# Side-chain changes in a nanobody against a DUF4393 protein

The starting design is a 115-residue nanobody (VHH), modelled against a mostly helical surface of a DUF4393 domain-containing protein from Bacteroidales.

Starting design: QLQLVESGGGLVQAGGSMRLSCAASRNTFFLYMGWHRQAPGKQRELVAKISIFGIEYADSVKGRFTISRDNTKNTVYLQMNSLKVEDTAVYYCAAEIYNDDDDYWGQGTQVTVSS

Target: MKKENVIEKGMVAIKGITAMIPVLGGTLTSVWSDIDAIQAKRKHERLEEFYLSLEMEVQKIKEQINESYINQPDFLDVFEQTARHIVNERKEEKRILFRNILLSSITAKECSYDKTEKYLRILEQMNGLELLILRILQNPSEFNRQNGEKIKDPNAPTPGYRNLIIYTRTYFFIEMLSELLNAAQEDVAESIYYLESNRLIVDNVSLSKLQTNGHPIRTLEDKLTSKGKDLIAFIIR

Structure prediction before any mutation:
């Protein structure tokens, strides 16, 4: 039966993970057993998916794991929080990002319960637009090139031109980002407020502008804080 | 409003190759685009997807199938090589956009692999 097959795979993954990280055995089983019977099938499927993928990923990063940290109670707490976020998250893509925070937390040079727990909370409240904005701000020029050069350079050389008049223009951050995303400026502004309130992007970015004779995409450059760059590194492996 | 249109399916001999295309009806950014398939009497299963987070393949198609995307055309492709009879199914394009709770699905295209 497909339902029984999913449950069986989850229990097999628990044993596989426990062989690699023995301290997790009880927690893995406890979270599995706590699932509400009303939505048990869907929540068990989410948890099974997480445990199977975790087993595979842990095996790949085995030599990078911070063994001192994974034996601490703080790690058990982070793991349980991660598992609870995943069980309650209906979007598969976001469940993968929660798993990635956990994996990054156990391979980081500086393992921290407080940082990891904060990143889990920030991700839990993020919507898809905020994730896209972070991805764009990581490398706006590359994103633009990969998406058909949607933002064009008005001063770019045209084949056959011999003499060009170079124009300096003012470009506004919200307008450039909204155009690149094909999203309403109001929605973009709300997402920017969320990212700014969590210090993932620089202050007052919604009012920022660039006067330049260069490529307008540069209006979007250098807007991530060090925290924003670190969060991206945690969620996108 | 958003529509996904699959093309490229049909009949092919085992060991052969086929390329599926899925075009989106409007220019928007997708969190993911990908392919699922459903054989007669079986549940729909993921074949391949491409997202801002990377590319994923079902184990049964790794090394034989390749997903790619042309962002300028809002089109995703599935290149299927070394086809087997067990690849026979209706193939569905699926996508998710940033501001919608539901996934979008195409109508499906039949792929039949004969021995």
């Amino acid at each position: 039966m497909k339902k029984e097959n999913v449950i069986e795979k989850g229990m097999v993954a628990i044993k596989g993970i426990t062989a690699m990280i023995p301290v997790l055995g009880g927690t893995l089983t406890s979270v599995w057993s706590d699932i509400d019977a009303i939505q048990a099938k869907r929540k068990h499927e989410r948890l099974e998916e997480f445990y199977l993928s975790l087993e595979m990923e842990v095996q790949k990063i085995k030599e990078q794991i911070n063994e001192s940290y994974i034996n601490q109670p703080d790690f058990l707490d982070v793991f349980e929080q991660t598992a609870r976020h995943i069980v309650n998250e209906r979007k598969e893509e976001k469940r993968i990002l929660f798993r990635n925070i956990l994996l990054s937390s156990i391979t980081a040079k500086e393992c921290s319960y407080d940082k990891t727990e904060k990143y889990l909370r920030i991700l839990e409240q993020m919507n898809g637009l905020e994730l896209l904005i972070l991805r764009i701000l990581q490398n706006p020029s590359e994103f633009n090139r990969q998406n058909g050069e949607k933002i064009k350079d008005p001063n770019a050389p045209t084949p056959g031109y011999r003499n060009l008049i170079i124009y300096t223009r003012t470009y506004f951050f919200i307008e450039m980002l909204s155009e690149l995303l094909n999203a309403a400026q109001e929605d973009v502004a709300e997402s920017i407020y969320y990212l700014e309130s969590n210090r993932l992007i620089v202050d007052n970015v919604s009012l920022s502008k660039l006067q330049t004779n260069g490529h307008p995409i540069r209006t979007l450059e250098d807007k991530l804080t060090s925290k924003g760059k670190d969060l991206i590194a945690f969620i996108i492996r | 409003q958003l529509q996904l249109v699959e093309s490229g399916g049909g009949l092919v001999q085992a060991g052969g190759s086929m390329r599926l295309s899925c075009a989106a009806s409007r220019n928007t950014f997708f969190l993911y685009m990908g392919w699922h398939r459903q054989a007669p009497g079986k549940q729909r299963e993921l074949v391949a997807k491409i997202s801002i987070f990377g590319i994923e393949y079902a184990d049964s198609v790794k090394g034989r199938f390749t997903i790619s995307r042309d962002n300028t055309k809002n089109t995703v492709y599935l290149q299927m090589n070394s086809l087997k009879v067990e690849d026979t199914a209706v193939y569905y394009c699926a996508a998710e956009i940033y501001n919608d709770d539901d996934d979008y699905w195409g109508q499906g295209t039949q792929v039949t692999v004969s021995s």

Residues are numbered sequentially along each chain, not by an antibody scheme. The binder's F29 in CDR1, I52 in CDR2 and Y98 in CDR3 gather around target L132, while binder F53 lies against target L97, L131 and I236. Binder K49, E96 and D101 form salt bridges with a charged stretch of the target, R90 to E93. Every structure described here, and every gain, loss or lack of change in binding, is a computed estimate rather than a measurement.

## Trial 1: L31F

Binder L31, in CDR1, rests against target G128 and is changed to phenylalanine. Computed binding goes down, and the starting design remains the running best. The variant has no reliable placement on the target. Glycine lets a neighbour come close to the helix backbone, so there may be too little room here for a rigid ring.

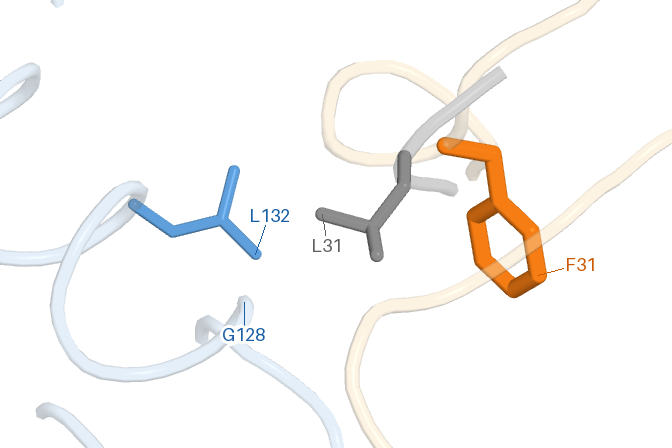
L31F near target G128 and L132, with the old side chain in gray, the new one in orange and target residues in blue. Only one of the repeated predictions is pictured each time, with dashes for its possible hydrogen bonds; the discussion ignores those that don't recur across predictions.

## Trial 2: F53D

Aspartate replaces binder F53, whose ring touches target L97, L131 and I236. The change is predicted to be harmful and is dropped. No dependable bound structure emerges, but a likely cost is that a carboxylate gives up water with little in return among these hydrophobic side chains.

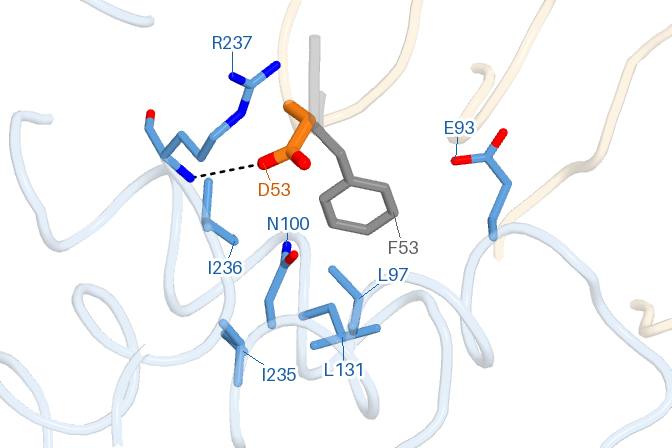
F53D among target residues including L97, L131, I235 and I236.

## Trial 3: L31H

Binder L31, the neighbour of target G128, becomes histidine. Computed binding falls, so leucine stays. The position of the binder is uncertain. Histidine is more polar than phenylalanine, and their shared result suggests that the trouble lies in the shape of a ring.

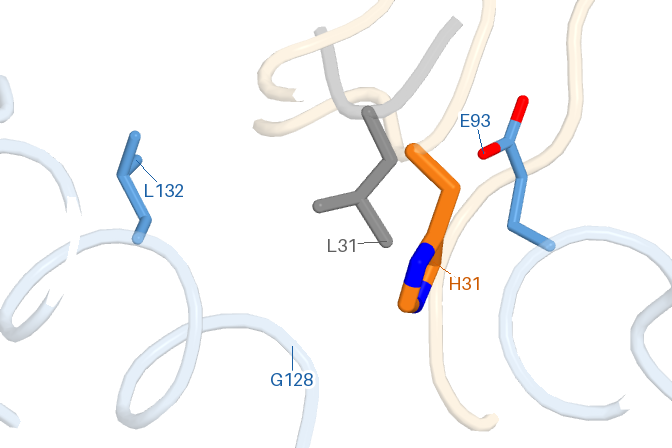
L31H with target E93, G128 and L132.

## Trial 4: Y98D

In CDR3, binder Y98 lies across target G128, L129, L132 and A183. Changing it to aspartate is predicted to be harmful, and tyrosine is retained. The modelled complex is too uncertain to read contacts from. A short, charged side chain is probably a poor cover for this largely nonpolar patch.

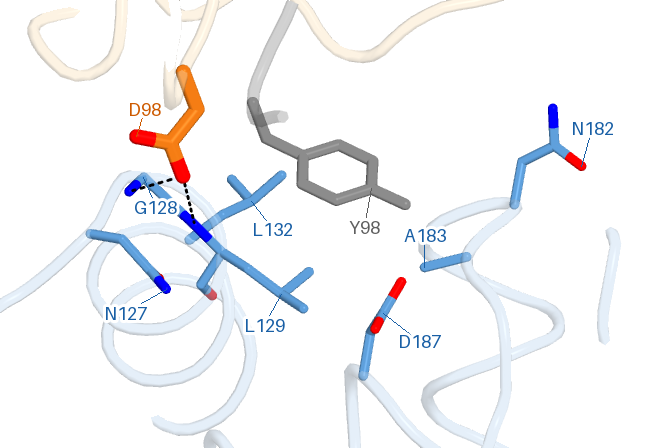
Y98D and the target surface around G128, L129, L132 and A183.

## Trial 5: I52L

Binder I52 touches target L132 and makes a backbone hydrogen bond to target R135. It is changed to its isomer, leucine. Computed binding goes up sharply, and this variant becomes the running best.

L52 keeps both interactions and adds packing against target L131 and R135. Leucine branches one carbon farther from the backbone than isoleucine, which probably puts the same hydrophobic bulk where it fits this helix face more closely.

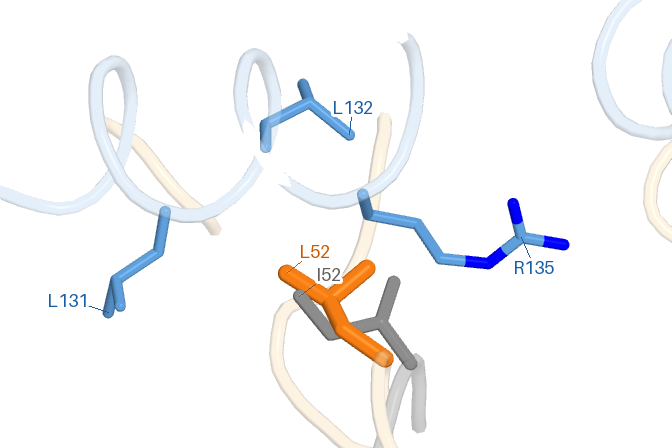
I52L beside target L131, L132 and R135.

## Trial 6: L31F and E96L

Binder L31 becomes phenylalanine and binder E96, in CDR3, becomes leucine. In the running best, L31 touches target K91, E93 and G128. E96 leans on target K91 and hydrogen-bonds to the backbone of target E92 and E93, despite lying near the negative charge of E92.

Together the changes are predicted to be very harmful, and neither is kept. The binder has no well-defined position. L31F is already unfavorable in the starting design, and leucine cannot make glutamate's hydrogen bonds, but this trial cannot divide the loss between them.

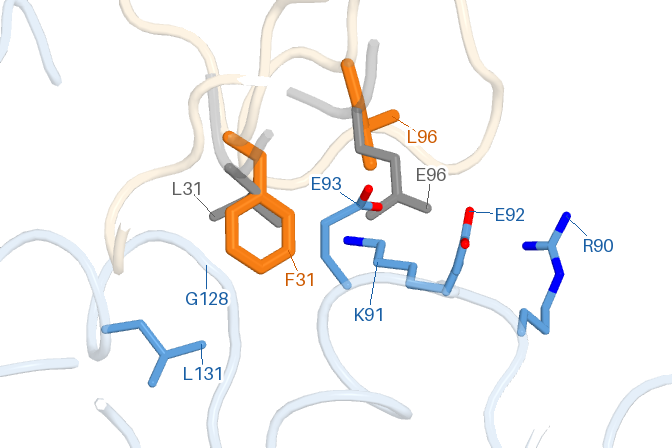
L31F and E96L with target R90 to E93, G128 and L131.

## Trial 7: K49R

Binder K49, in CDR2, forms a salt bridge with target E92 and touches target I96. Arginine in its place is predicted to be helpful, and K49R joins I52L in the running best.

R49 still touches target I96 but pairs with target E93 in this model. Its longer reach and broad guanidinium group may offer more ways to meet the acidic side chains here while keeping the positive charge.

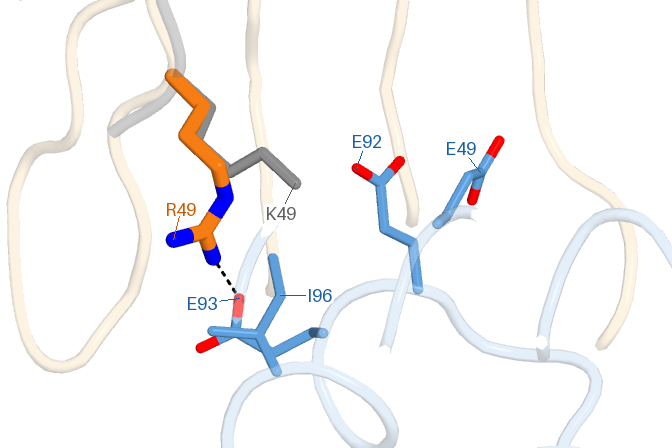
K49R with target E49, E92, E93 and I96.

## Trial 8: F53V

Binder F53, now lying against target L97, R135, I235 and I236, is changed to valine. Computed binding drops steeply, so phenylalanine stays.

Of those partners, V53 reaches only L97. Elsewhere, binder L31 and Y32 lose packing along target K91 to E93, although binder L52 gains a backbone hydrogen bond to target E93 and binder E96 a salt bridge with target K91. Taken with F53D, this suggests that the site needs a side chain that is large as well as hydrophobic.

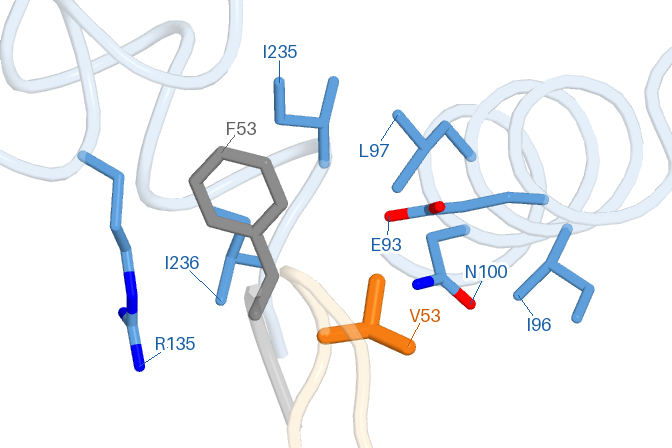
F53V among target residues including L97, R135, I235 and I236.

## Trial 9: Y32V and S51H

Binder Y32, which touches target E92 from CDR1, becomes valine. Binder S51, which hydrogen-bonds to target E93 from CDR2, becomes histidine. Computed binding goes up, and both changes enter the running best alongside K49R and I52L.

V32 contacts target E92 and E93. H51 preserves the hydrogen bond and adds packing against target E93 and I96, and binder L52 also gains packing and a backbone hydrogen bond with E93. Like-charge pairings disappear between binder E56 and target E57 and between binder E96 and target E92. On the other hand, binder R49 comes near target R99, and binder L31 loses touch with target K91. A closer fit around E93 may explain the gain, though neither change can be credited alone.

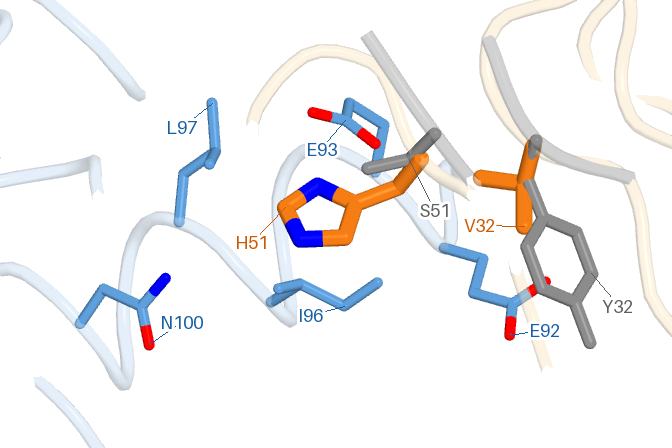
Y32V and S51H with target E92, E93, I96, L97 and N100.

## Trial 10: L31T

Threonine replaces binder L31, which now touches target E93 and G128. The change is predicted to be harmless, with about the same binding, and the running best keeps leucine.

T31 holds on to E93 but not G128, while binder I97 and D100 gain backbone hydrogen bonds to target K91. The G128 contact may be dispensable, or the new bonds may offset its loss. Position 31 seems to accept a small polar side chain more readily than a ring.

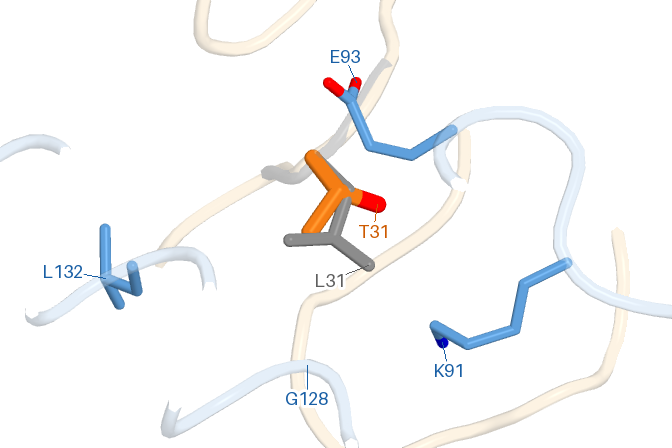
L31T near target K91, E93, G128 and L132.

## Trial 11: E96L

Binder E96 lies against target K91 and E92 and hydrogen-bonds to the backbone of target E92 and E93. With leucine here as the only change, computed binding goes far down, and glutamate is retained.

L96 touches only K91, the hydrogen bonds are gone, and binder V32 loses contact with target E92. The target passes from loop to helix at E92, and the first turn of a helix exposes backbone NH groups. Glutamate plausibly caps them, which a hydrocarbon side chain cannot do.

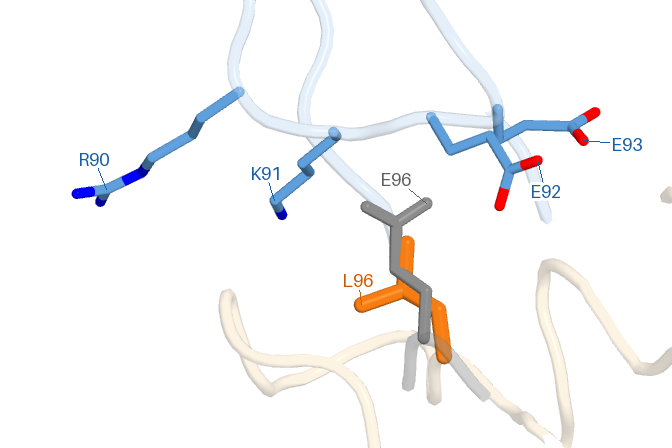
E96L beside target R90, K91, E92 and E93.

## Trial 12: L52I

Binder L52 contacts target E93, L131, L132 and R135, with backbone hydrogen bonds to E93 and R135. Returning it to isoleucine is predicted to be very harmful, so leucine remains. The variant cannot be placed with confidence. The result mirrors trial 5 and suggests that the position of the branch still matters after the changes at binder positions 32, 49 and 51.

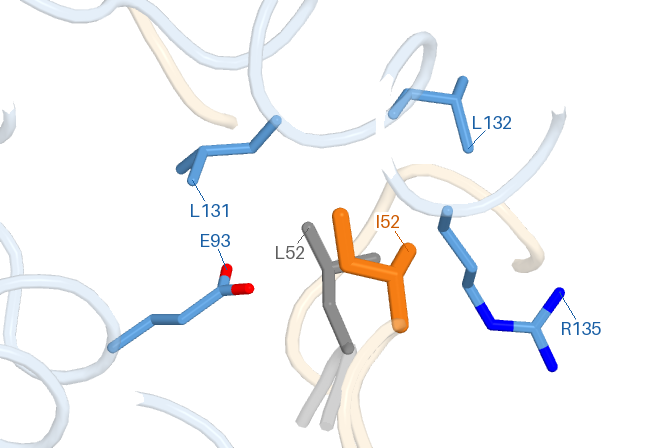
L52I with target E93, L131, L132 and R135.

## Trial 13: E96Y and D101Q

Tyrosine replaces binder E96, the hydrogen-bond partner of the target backbone at E92 and E93. Glutamine replaces binder D101, which forms a salt bridge with target K91. A large fall in computed binding follows, and the pair is discarded.

There is no trustworthy model of the new contacts. Removing two negative charges beside target R90 and K91 is probably costly, as is losing the carboxylate that meets the backbone. The effect of D101Q alone is unknown.

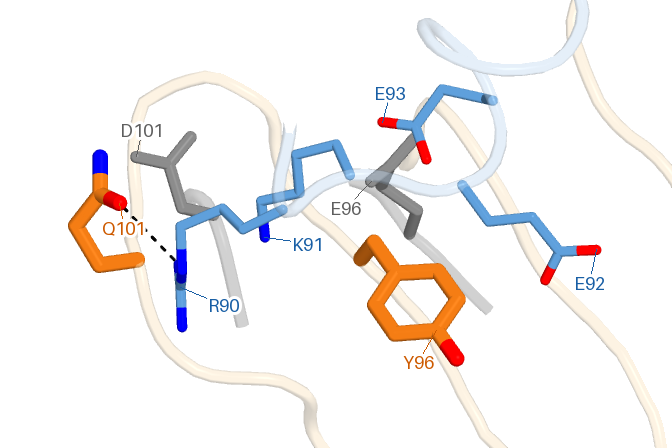
E96Y and D101Q along target R90, K91, E92 and E93.

## Trial 14: L52K

Binder L52, set among target E93, L131, L132 and R135, is changed to lysine. Computed binding goes down sharply, leaving the running best as it is. No convincing bound arrangement is found. A positive charge would presumably be poorly accommodated beside two leucines and an arginine.

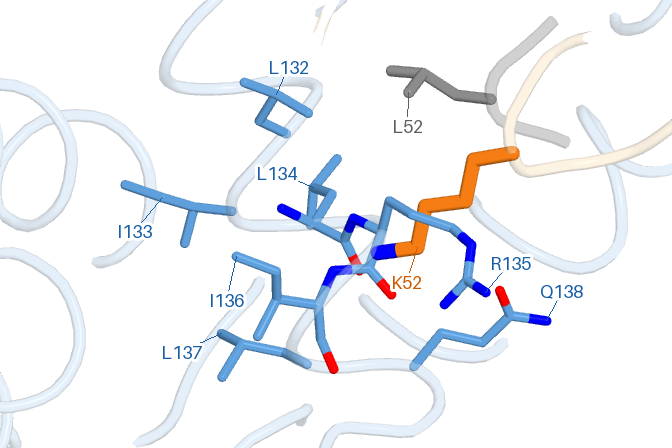
L52K laid onto the earlier design's pose, with target residues L132 to Q138.

## Trial 15: L52H

Histidine takes the place of binder L52, which spans target E93, L131, L132 and R135. This is predicted to be very harmful and is not carried forward.

H52 hydrogen-bonds to target E93 and touches E93 and L132, but loses L131 and both its packing and its backbone bond with R135. Binder F29, L31 and V32 also lose some packing, while binder F53 picks up target L131 and binder D100 a backbone bond to target K91. The polar ring apparently cannot reproduce leucine's fit against the helix.

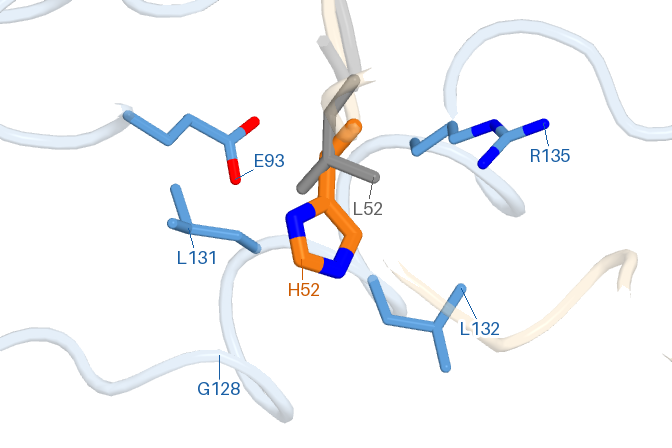
L52H among target E93, G128, L131, L132 and R135.

## Trial 16: H51T and E96F

Binder H51, which hydrogen-bonds to target E93 and touches target E93 and I96, becomes threonine. Binder E96, which lies along target K91 and E92 and bonds to the backbone of E92 and E93, becomes phenylalanine. Computed binding is far lower, and neither change is adopted.

T51 makes no lasting contact with the target, and F96 touches target E92 without the hydrogen bonds. Binder D101 gains a backbone bond to target R90. Both changes remove interactions with E93, so either could contribute to the loss.

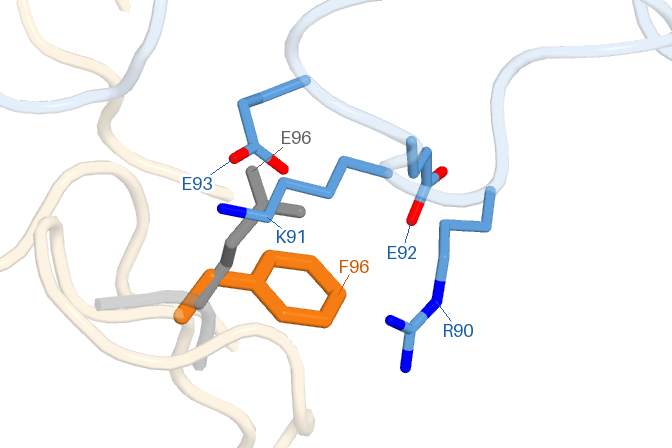
E96F beside target R90, K91, E92 and E93.

## The design with Y32V, K49R, S51H and I52L

The overall best is the design from trial 9. Its predicted binding is far better than that of the starting design, and its interface is modelled with confidence.

Final design: QLQLVESGGGLVQAGGSMRLSCAASRNTFFLVMGWHRQAPGKQRELVARIHLFGIEYADSVKGRFTISRDNTKNTVYLQMNSLKVEDTAVYYCAAEIYNDDDDYWGQGTQVTVSS

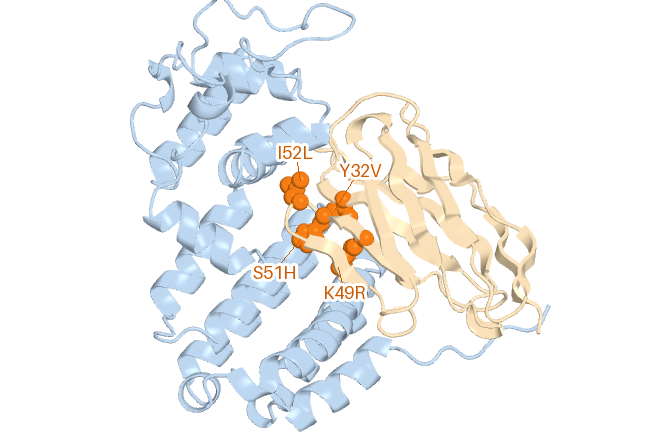
The whole final complex, with the target in pale blue, the binder in pale orange and the side chains changed by Y32V, K49R, S51H and I52L as orange spheres.

## What this target wants from a binder

The predictions favor a closely fitted hydrophobic pair in CDR2. Binder position 52 does best with leucine against target L131, L132 and R135, and position 53 with a large nonpolar ring reaching target L97, I235 and I236. Binder Y98 and F29 add aromatic cover around target L132, although F29 is untested.

Along target R90 to E93, the predictions favor polar partners. Binder position 96 calls for glutamate to meet the target backbone, and binder D101 and D102 pair with target K91 and R90. Arginine is preferred to lysine at binder position 49, where in the final model it bridges target E49 and E92. Binder V32 and H51 are favored as a pair around target E93.

The changes to avoid, by these predictions, are isoleucine, lysine or histidine at binder position 52, valine or aspartate at 53, aspartate at 98, a ring at 31, and a hydrophobic replacement for the glutamate at 96.